# Nanobody mutations against a molybdopterin synthase subunit

The target is the molybdopterin synthase sulfur carrier subunit from Candidatus Geothermarchaeota archaeon.

Target sequence: MRVIIRVYMTLIGKLGWSTKEYTFDRDEIKFLKLVESDPSLYNAIKKYEGDRWRPIILVNGRHIEFLGGFEAVLKDGDSISIFPPLAGG

Starting nanobody, numbered sequentially: QVQLQESGGGLVQPGGSLRLSCAASGSTSSILLYGWYRQPPGKQREWVATIVGEVYPFYADSVKGRFAISRDNAKNTVYLQMNDLKPEDTAVYYCNAPTSSSASWGQGTQVTVSS

Backbone model:
């Protein structure tokens, strides 16, 4: 399976890329498992310590919390967009 | 608590245009992003568009190139400009504004595209 992740804003500088393809020999993967497979991505996302400081994560344009958050099940061809934590309003 | 009110729905002919509005009130500083969803007759609610900040829009394939989402932070309002409307776009349209602690939905506005 293939999943494409696009990162935005300050995350591009932190990670050194804006778009990265992830490939796994399986039919599906949980988002948490994908993130754990890439230590730099894991560090950029799992450093979040509280609700207001969470990165914004979209799966095919939908906010990941509608899909189970880190437990969201990803499938072949899914597109993920990640923004750094945004201040409210 | 965030409260959302959709407006701008109506009856339109195929090929026509409508602009939906979603006014947010309450704890609007806690809103992370805005989304538009729709529920066609007899079907489940489906995603239409998302905007992050003011300059990062995302669209469902079925509306890409026809619909445009935008946001006016000064008015706490998000818009959905719908062009080249088709009978398949007939639905109740809902806006959504997730916060750090919850998700808020409006009551919906009906869009009907008669063939």
């Amino acid at each position: 399976m293939r999943v494409i992740i696009r990162v935005y804003m300050t995350l591009i500088g932190k990670l050194g890329w804006s778009t990265k393809e992830y490939t796994f020999d399986r039919d599906e993967i949980k988002f948490l498992k994908l993130v754990e497979s890439d230590p730099s991505l894991y560090n950029a996302i799992k450093k979040y310590e509280g609700d207001r400081w969470r990165p914004i994560i979209l799966v095919n344009g939908r906010h990941i919390e509608f899909l189970g958050g880190f437990e969201a099940v990803l499938k072949d061809g899914d597109s993920i967009s990640i923004f750094p934590p945004l201040a409210g309003g | 608590q965030v409260q959302l009110q959709e407006s701008g729905g109506g009856l339109v002919q195929p090929g026509g245009s409508l602009r939906l509005s979603c006014a947010a009130s309450g704890s609007t500083s806690s809103i992370l992003l805005y989304g538009w969803y729709r529920q066609p007759p007899g079907k489940q609610r489906e995603w239409v568009a998302t905007i992050v900040g003011e300059v990062y829009p995302f669209y469902a394939d079925s509306v890409k190139g026809r619909f445009a989402i935008s946001r006016d932070n000064a008015k706490n309002t998000v818009y959905l400009q719908m062009n080249d409307l088709k009978p398949e776009d007939t639905a109740v349209y809902y806006c959504n504004a997730p916060t750090s602690s919850s998700a808020s939905w409006g009551q919906g506005t009906q869009v009907t595209v008669s063939s």

All structures and outcomes here are computed, not measured, with each effect drawn from a prediction of how the proteins fit together.

## Candidate 1

How does p.Ser29Phe/p.Pro98Arg, in the binder's CDR1 and CDR3, compare with the starting parent?

Result: The calculation favors it, and it becomes the parent. Pro98 only grazes target His63, whereas the longer, polar Arg98 hydrogen-bonds to it and lies against target Glu65, whose charge may suit arginine. Phe29 keeps its backbone bond to target Gly89, and binder Tyr37 now meets target Phe66. Neither mutation can be credited alone.

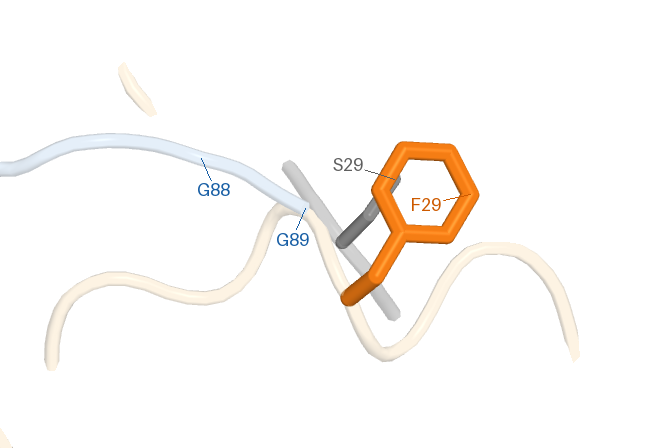
Binder p.Ser29Phe near target Gly88 and Gly89, with the old side chain gray, the new orange and target residues blue. These views use one predicted model apiece and draw its polar contacts as dashes; the text goes by what most predictions agree on, which may be fewer bonds.

## Candidate 2

What follows from p.Phe58Thr/p.Ser100Phe, in CDR2 and CDR3?

Result: The pair is strongly disfavored, and no reliable pose emerges. The parent's Phe58 rests on target Leu58, Gly61, Ser81 and Phe83, a surface threonine may be too small to cover. Added bulk at Ser100, which skims target Arg54, could also contribute.

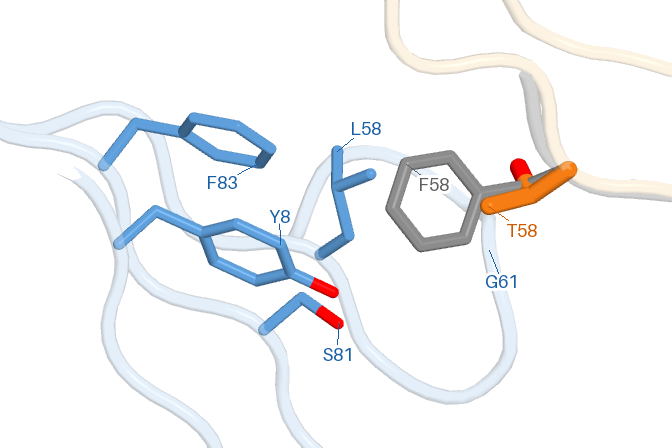
Binder p.Phe58Thr overlaid on the parent's pose, by target Leu58, Gly61 and Phe83.

## Candidate 3

How does p.Leu33Phe/p.Tyr56Phe, in CDR1 and CDR2, fare?

Result: The calculation strongly disfavors it and cannot place the binder confidently. In the parent, Leu33 touches target His63, while Tyr56 lies on target Tyr8, Met9 and Phe83. Crowding at 33 or the missing hydroxyl at 56 could be responsible.

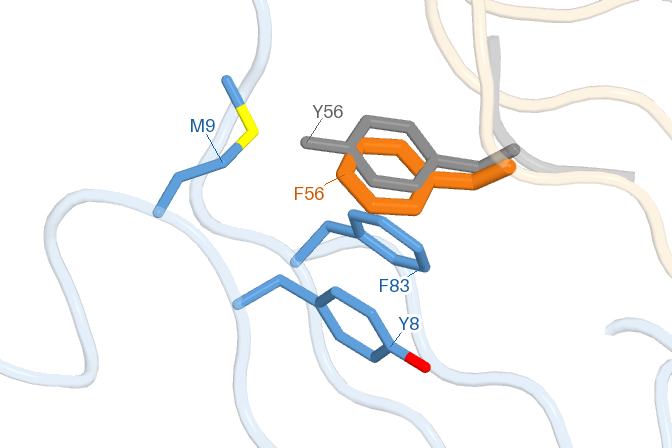
Binder p.Tyr56Phe beside target Tyr8, Met9 and Phe83.

## Candidate 4

What happens with p.Phe29Ser/p.Phe58Trp?

Result: This candidate is heavily disfavored, and its pose is uncertain. Serine at 29 already supports the backbone bond to target Gly89 in the starting design. Suspicion therefore leans toward Trp58, whose larger ring may not fit against target Leu58 and Gly61.

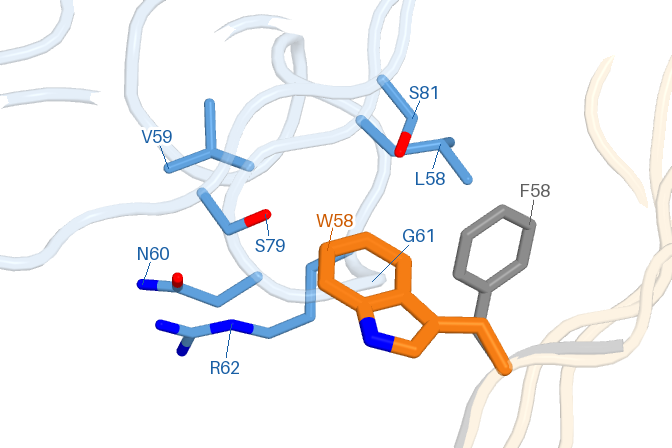
Binder p.Phe58Trp overlaid on the parent's pose, by target Leu58, Gly61 and Ser81.

## Candidate 5

What is the effect of p.Leu32Gln in CDR1?

Result: It is favored by the calculation and carried forward. Like leucine, Gln32 leans on target Ile56, but its amide also hydrogen-bonds to the backbone of target Leu86. Binder Phe29 gains contact with target Gly88. A slender side chain with a polar tip seems to suit this mix of hydrophobic surface and exposed backbone.

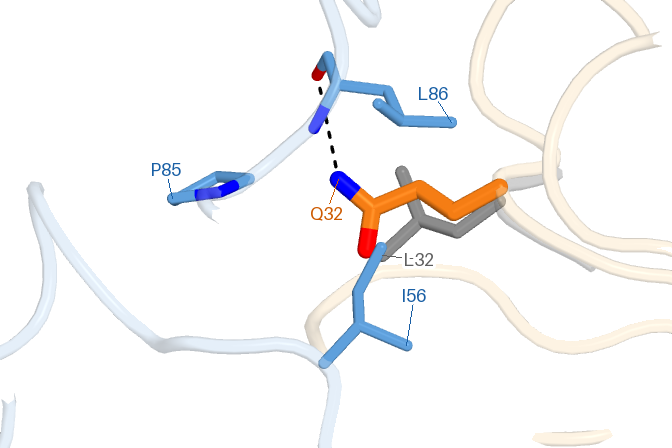
Binder p.Leu32Gln with target Ile56, Pro85 and Leu86.

## Candidate 6

Where does p.Ser30Tyr/p.Ser100Thr, in CDR1 and CDR3, stand against the parent?

Result: The calculation favors the pair, making it the new parent. The serines merely brush target Gly88 and Arg54, respectively, while Tyr30 and Thr100 both settle against target Arg52 and Trp53. Binder Phe29 shifts from target Gly88 to Trp53 and Ala87, and binder Ile31 forms a backbone bond with Gly88. Covering the broad arginine and tryptophan side chains plausibly helps, though each mutation's share is unknown.

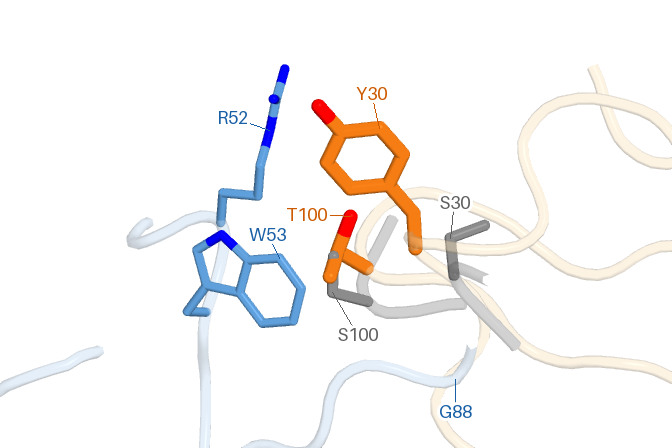
Binder p.Ser30Tyr/p.Ser100Thr with target Arg52, Trp53 and Gly88.

## Candidate 7

What does p.Tyr30Gly/p.Ile31Asp do in CDR1?

Result: It is sharply disfavored, with no trustworthy pose. Glycine removes the ring that covers target Arg52 and Trp53, and may loosen the loop. Aspartate adds charge where Ile31 pairs with the backbone of target Gly88. Either could unsettle CDR1.

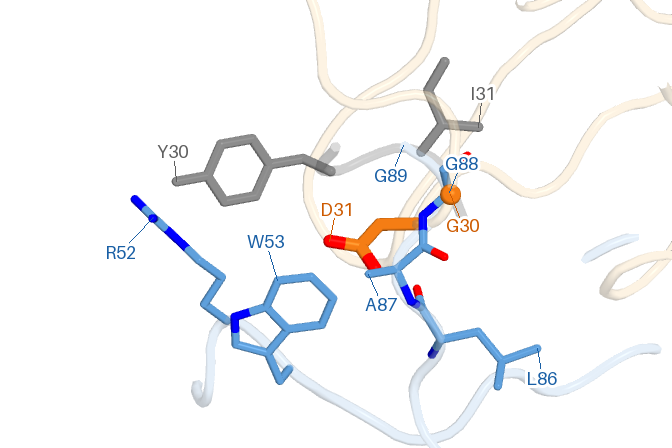
Binder p.Tyr30Gly/p.Ile31Asp overlaid on the parent's pose, near target Arg52, Trp53 and Gly88.

## Candidate 8

How is p.Tyr56Phe/p.Phe58Ser, in CDR2, judged?

Result: The calculation disfavors it. Phe56 still covers target Tyr8, Met9 and Phe83, but Ser58 gives up the ring's packing and only skims target Gly61. Binder Ile31 and Arg71 also lose hydrogen bonds to target Gly88, though CDR1 gains other contacts. The missing ring at 58 is the likelier cause. Because Phe56 keeps its partners here, Leu33Phe becomes the stronger suspect in candidate 3.

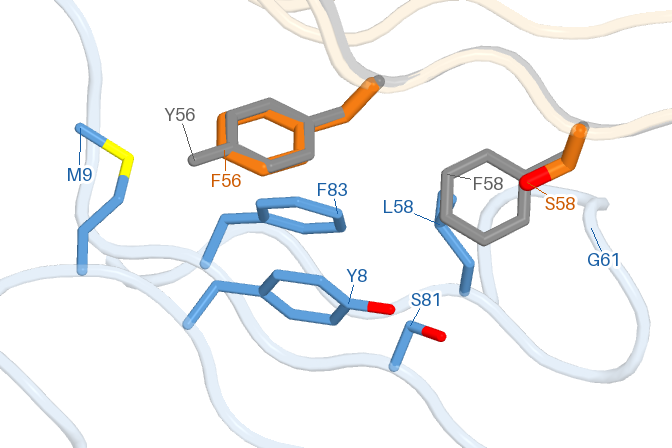
Binder p.Tyr56Phe/p.Phe58Ser with target Tyr8, Met9, Leu58 and Phe83.

## Candidate 9

What comes of p.Thr28Asp in CDR1?

Result: It is neither favored nor disfavored, so the parent stays. Thr28 grazes target Gly88 and Gly89, and Asp28 has no lasting partner. Binder Phe29 loses its contacts with target Trp53, Ala87 and Gly88, while binder Tyr30 picks up target Leu86, Ala87 and Gly88, perhaps compensating.

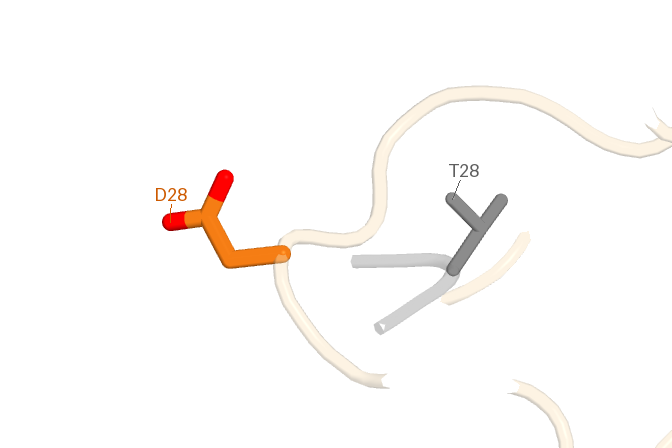
Binder p.Thr28Asp, with the parent overlaid on the new pose and no target residue near enough to draw.

## Candidate 10

How does the calculation treat p.Gln32Tyr?

Result: It strongly disfavors the mutation. Tyr32 keeps the contact with target Ile56, adds Leu86 and hydrogen-bonds to His63. However, binder Phe29 leaves target Trp53 and Ala87, and binder Tyr30 leaves target Arg52. The rigid ring seems to gain its contacts at the expense of the surrounding loop's fit.

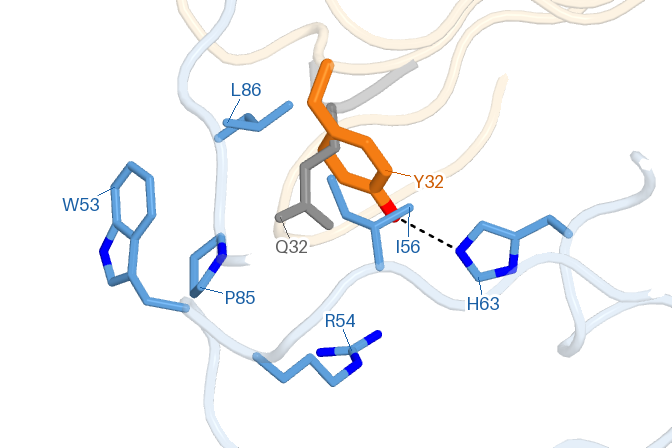
Binder p.Gln32Tyr among target Ile56, His63 and Leu86.

## Candidate 11

What is the outcome of p.Arg98Leu/p.Thr100Pro in CDR3?

Result: These mutations are disfavored. Leu98 still touches target His63 but cannot hydrogen-bond to it, and no longer reaches Glu65. Pro100 stays on target Arg52 and Trp53 and adds a backbone bond to Arg54. Binder Ala103 replaces Tyr37 against target Phe66, and binder Arg71 loses its bond to target Gly88. The lost polar contacts may matter, but so may proline's stiffness.

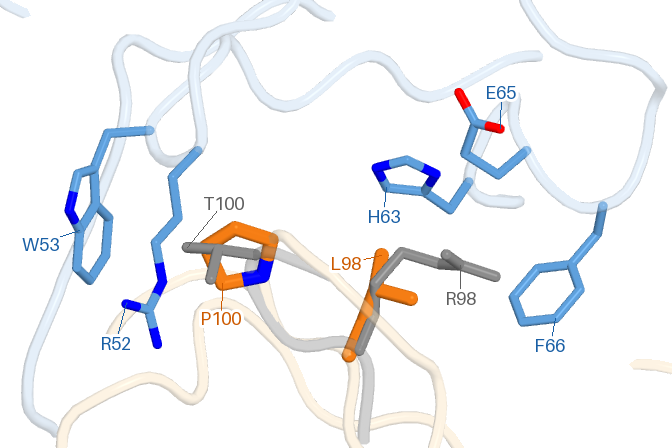
Binder p.Arg98Leu/p.Thr100Pro with target Arg52, Trp53, His63 and Glu65.

## Candidate 12

How does p.Thr28Ile/p.Val52Leu, in CDR1 and CDR2, compare?

Result: The pair is heavily disfavored by the calculation. Ile28 makes no stable contact, and Leu52 adds target Leu86 to valine's partners, Ile56 and Phe83. CDR1 gains some contacts, but Phe29 leaves target Trp53 and Ala87, and Ile31 loses its bond to target Gly88. Since position 28 tolerates aspartate, leucine's longer reach at 52 is the more plausible culprit.

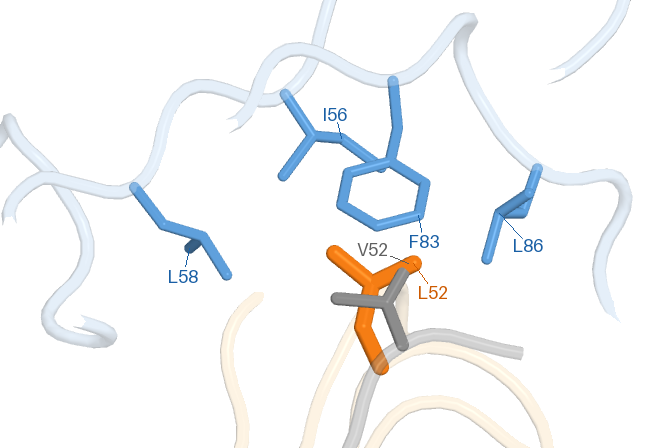
Binder p.Val52Leu with target Ile56, Phe83 and Leu86.

## Candidate 13

What does p.Thr28Trp/p.Tyr30Phe bring to CDR1?

Result: The calculation is essentially indifferent, and the parent is kept. Trp28 rests on target Gly88, which threonine only brushes. Phe30 covers target Arg52 and Trp53 as tyrosine does, suggesting that the ring matters more than the hydroxyl.

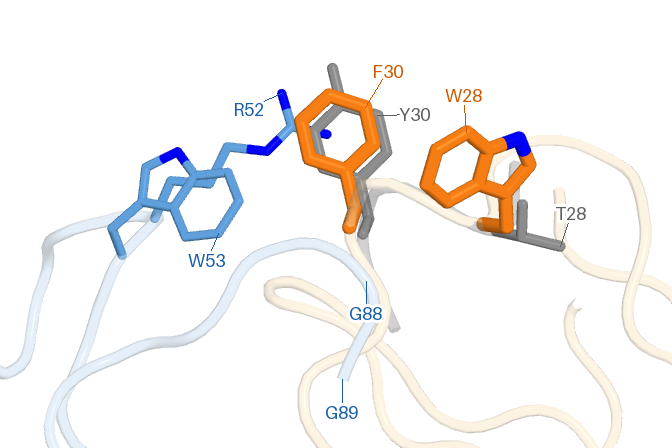
Binder p.Thr28Trp/p.Tyr30Phe near target Arg52, Trp53 and Gly88.

## Candidate 14

How does p.Thr100Pro fare by itself?

Result: Proline is disfavored. It retains target Arg52 and gains a backbone bond to Arg54, but loses Trp53, as does binder Phe29. Binder Ile31 and Arg71 lose their bonds to target Gly88. A stiffer CDR3 may shift the binder's seating. This mutation could also account for candidate 11, leaving the value of Arg98 unsettled.

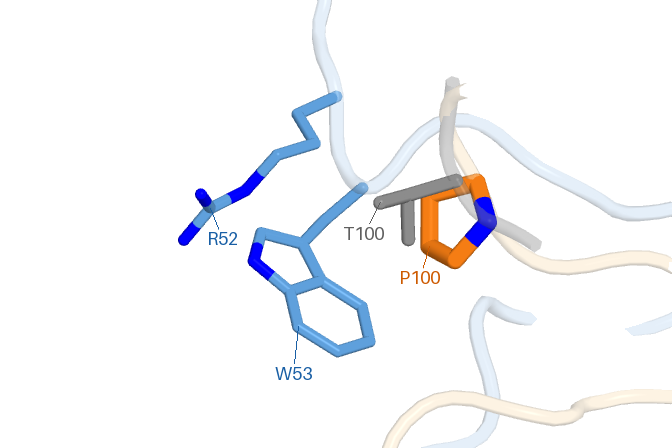
Binder p.Thr100Pro beside target Arg52 and Trp53.

## Candidate 15

What follows from p.Tyr56Asn/p.Phe58Arg in CDR2?

Result: The calculation strongly disfavors it and finds no dependable pose. The parent's two rings cover a largely hydrophobic patch including target Tyr8, Met9, Leu58 and Phe83. A short amide and a charged chain probably match that surface poorly.

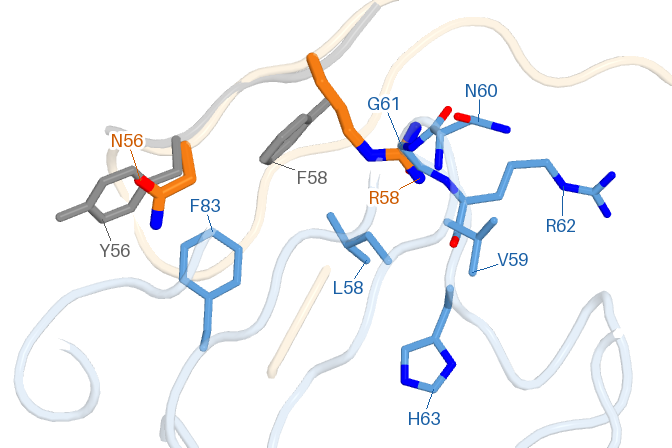
Binder p.Tyr56Asn/p.Phe58Arg overlaid on the parent's pose, near target Leu58, Gly61 and Phe83.

## Candidate 16

What is the effect of p.Val52Ile in CDR2?

Result: The calculation shows no real preference, so valine stays. Ile52 keeps target Phe83 and trades target Ile56 for Leu58. Isoleucine branches near the backbone as valine does, which may explain why it is tolerated while the leucine-containing candidate 12 is not.

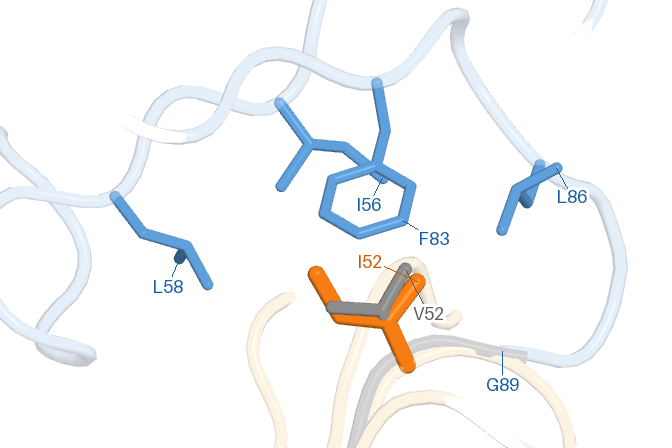
Binder p.Val52Ile with target Ile56, Leu58 and Phe83.

## Candidate 17

How is p.Gln32Tyr/p.Arg98Pro, in CDR1 and CDR3, judged?

Result: It is strongly disfavored. Tyr32 touches target Leu86 instead of Ile56, and Pro98 gives up target His63 and Glu65. Binder Phe29 again loses target Trp53 and Ala87, along with its backbone bond to Gly88. Tyr32 alone is already very costly, so proline's share is unclear.

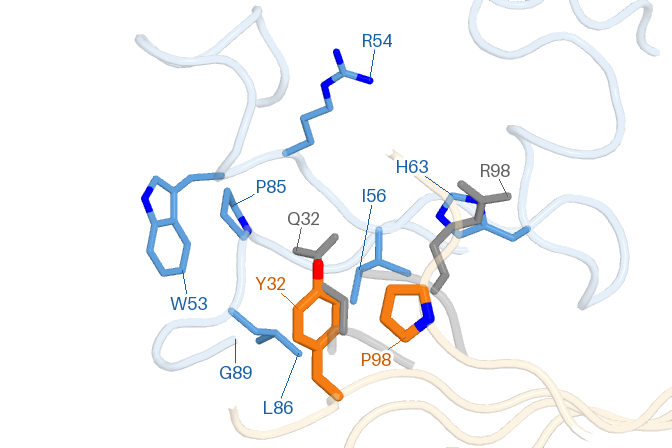
Binder p.Gln32Tyr/p.Arg98Pro with target Ile56, His63 and Leu86.

## Candidate 18

What happens with p.Phe58Leu in CDR2?

Result: The calculation heavily disfavors it. Leucine only grazes target Leu58 and Ser81 and loses Gly61 and Phe83, while binder Arg71 loses its bond to target Gly88. Hydrophobicity alone seems unable to replace the flat ring. The contacts do not explain why this fares worse than candidate 8, with serine here.

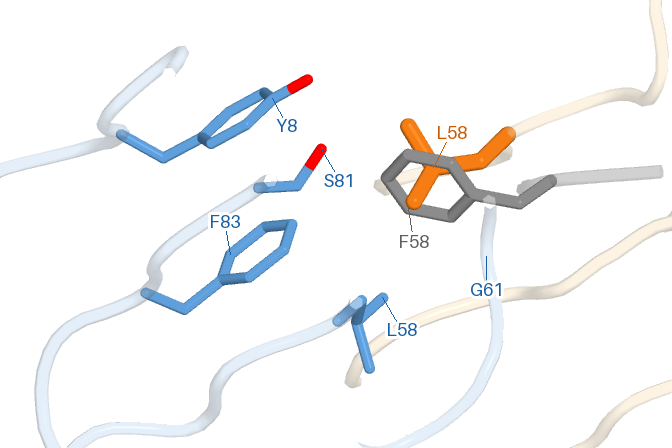
Binder p.Phe58Leu with target Leu58, Gly61, Ser81 and Phe83.

## What the target wants

The best design is candidate 6, carrying p.Ser29Phe/p.Ser30Tyr/p.Leu32Gln/p.Pro98Arg/p.Ser100Thr. The calculation strongly favors it over the starting nanobody and predicts its interface confidently.

Final sequence: QVQLQESGGGLVQPGGSLRLSCAASGSTFYIQLYGWYRQPPGKQREWVATIVGEVYPFYADSVKGRFAISRDNAKNTVYLQMNDLKPEDTAVYYCNARTTSSASWGQGTQVTVSS

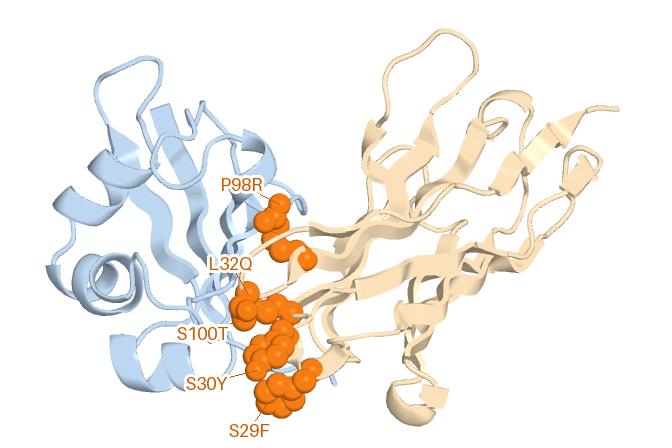
The final complex, with the target pale blue, the binder pale orange and side chains that differ from the start as orange spheres.

On the target's hydrophobic strands, the predictions favor phenylalanine at binder 58, probably a ring at 56, and valine or isoleucine at 52. Every candidate replacing Phe58 is disfavored.

Around target Arg52, Trp53 and the C-terminal tail, they favor rings at binder 29 and 30 together with threonine at 100, and CDR1 backbone bonds to target Gly88. Glutamine is preferred at 32, although its bond to target Leu86 does not persist in the final model. Position 28 appears permissive.

Near target His63 and Glu65, the favored designs carry Leu33 and Arg98, neither tested alone. The binder's unchanged Tyr37 and Trp105 cover target Phe66, and Trp47 and Thr50 meet the loop around target Gly61.

The predictions favor avoiding leucine at 58, tyrosine at 32 and proline at 100 and, less certainly, leucine at 52 and phenylalanine at 33. An added contact seems to help only when the neighboring loops keep their fit.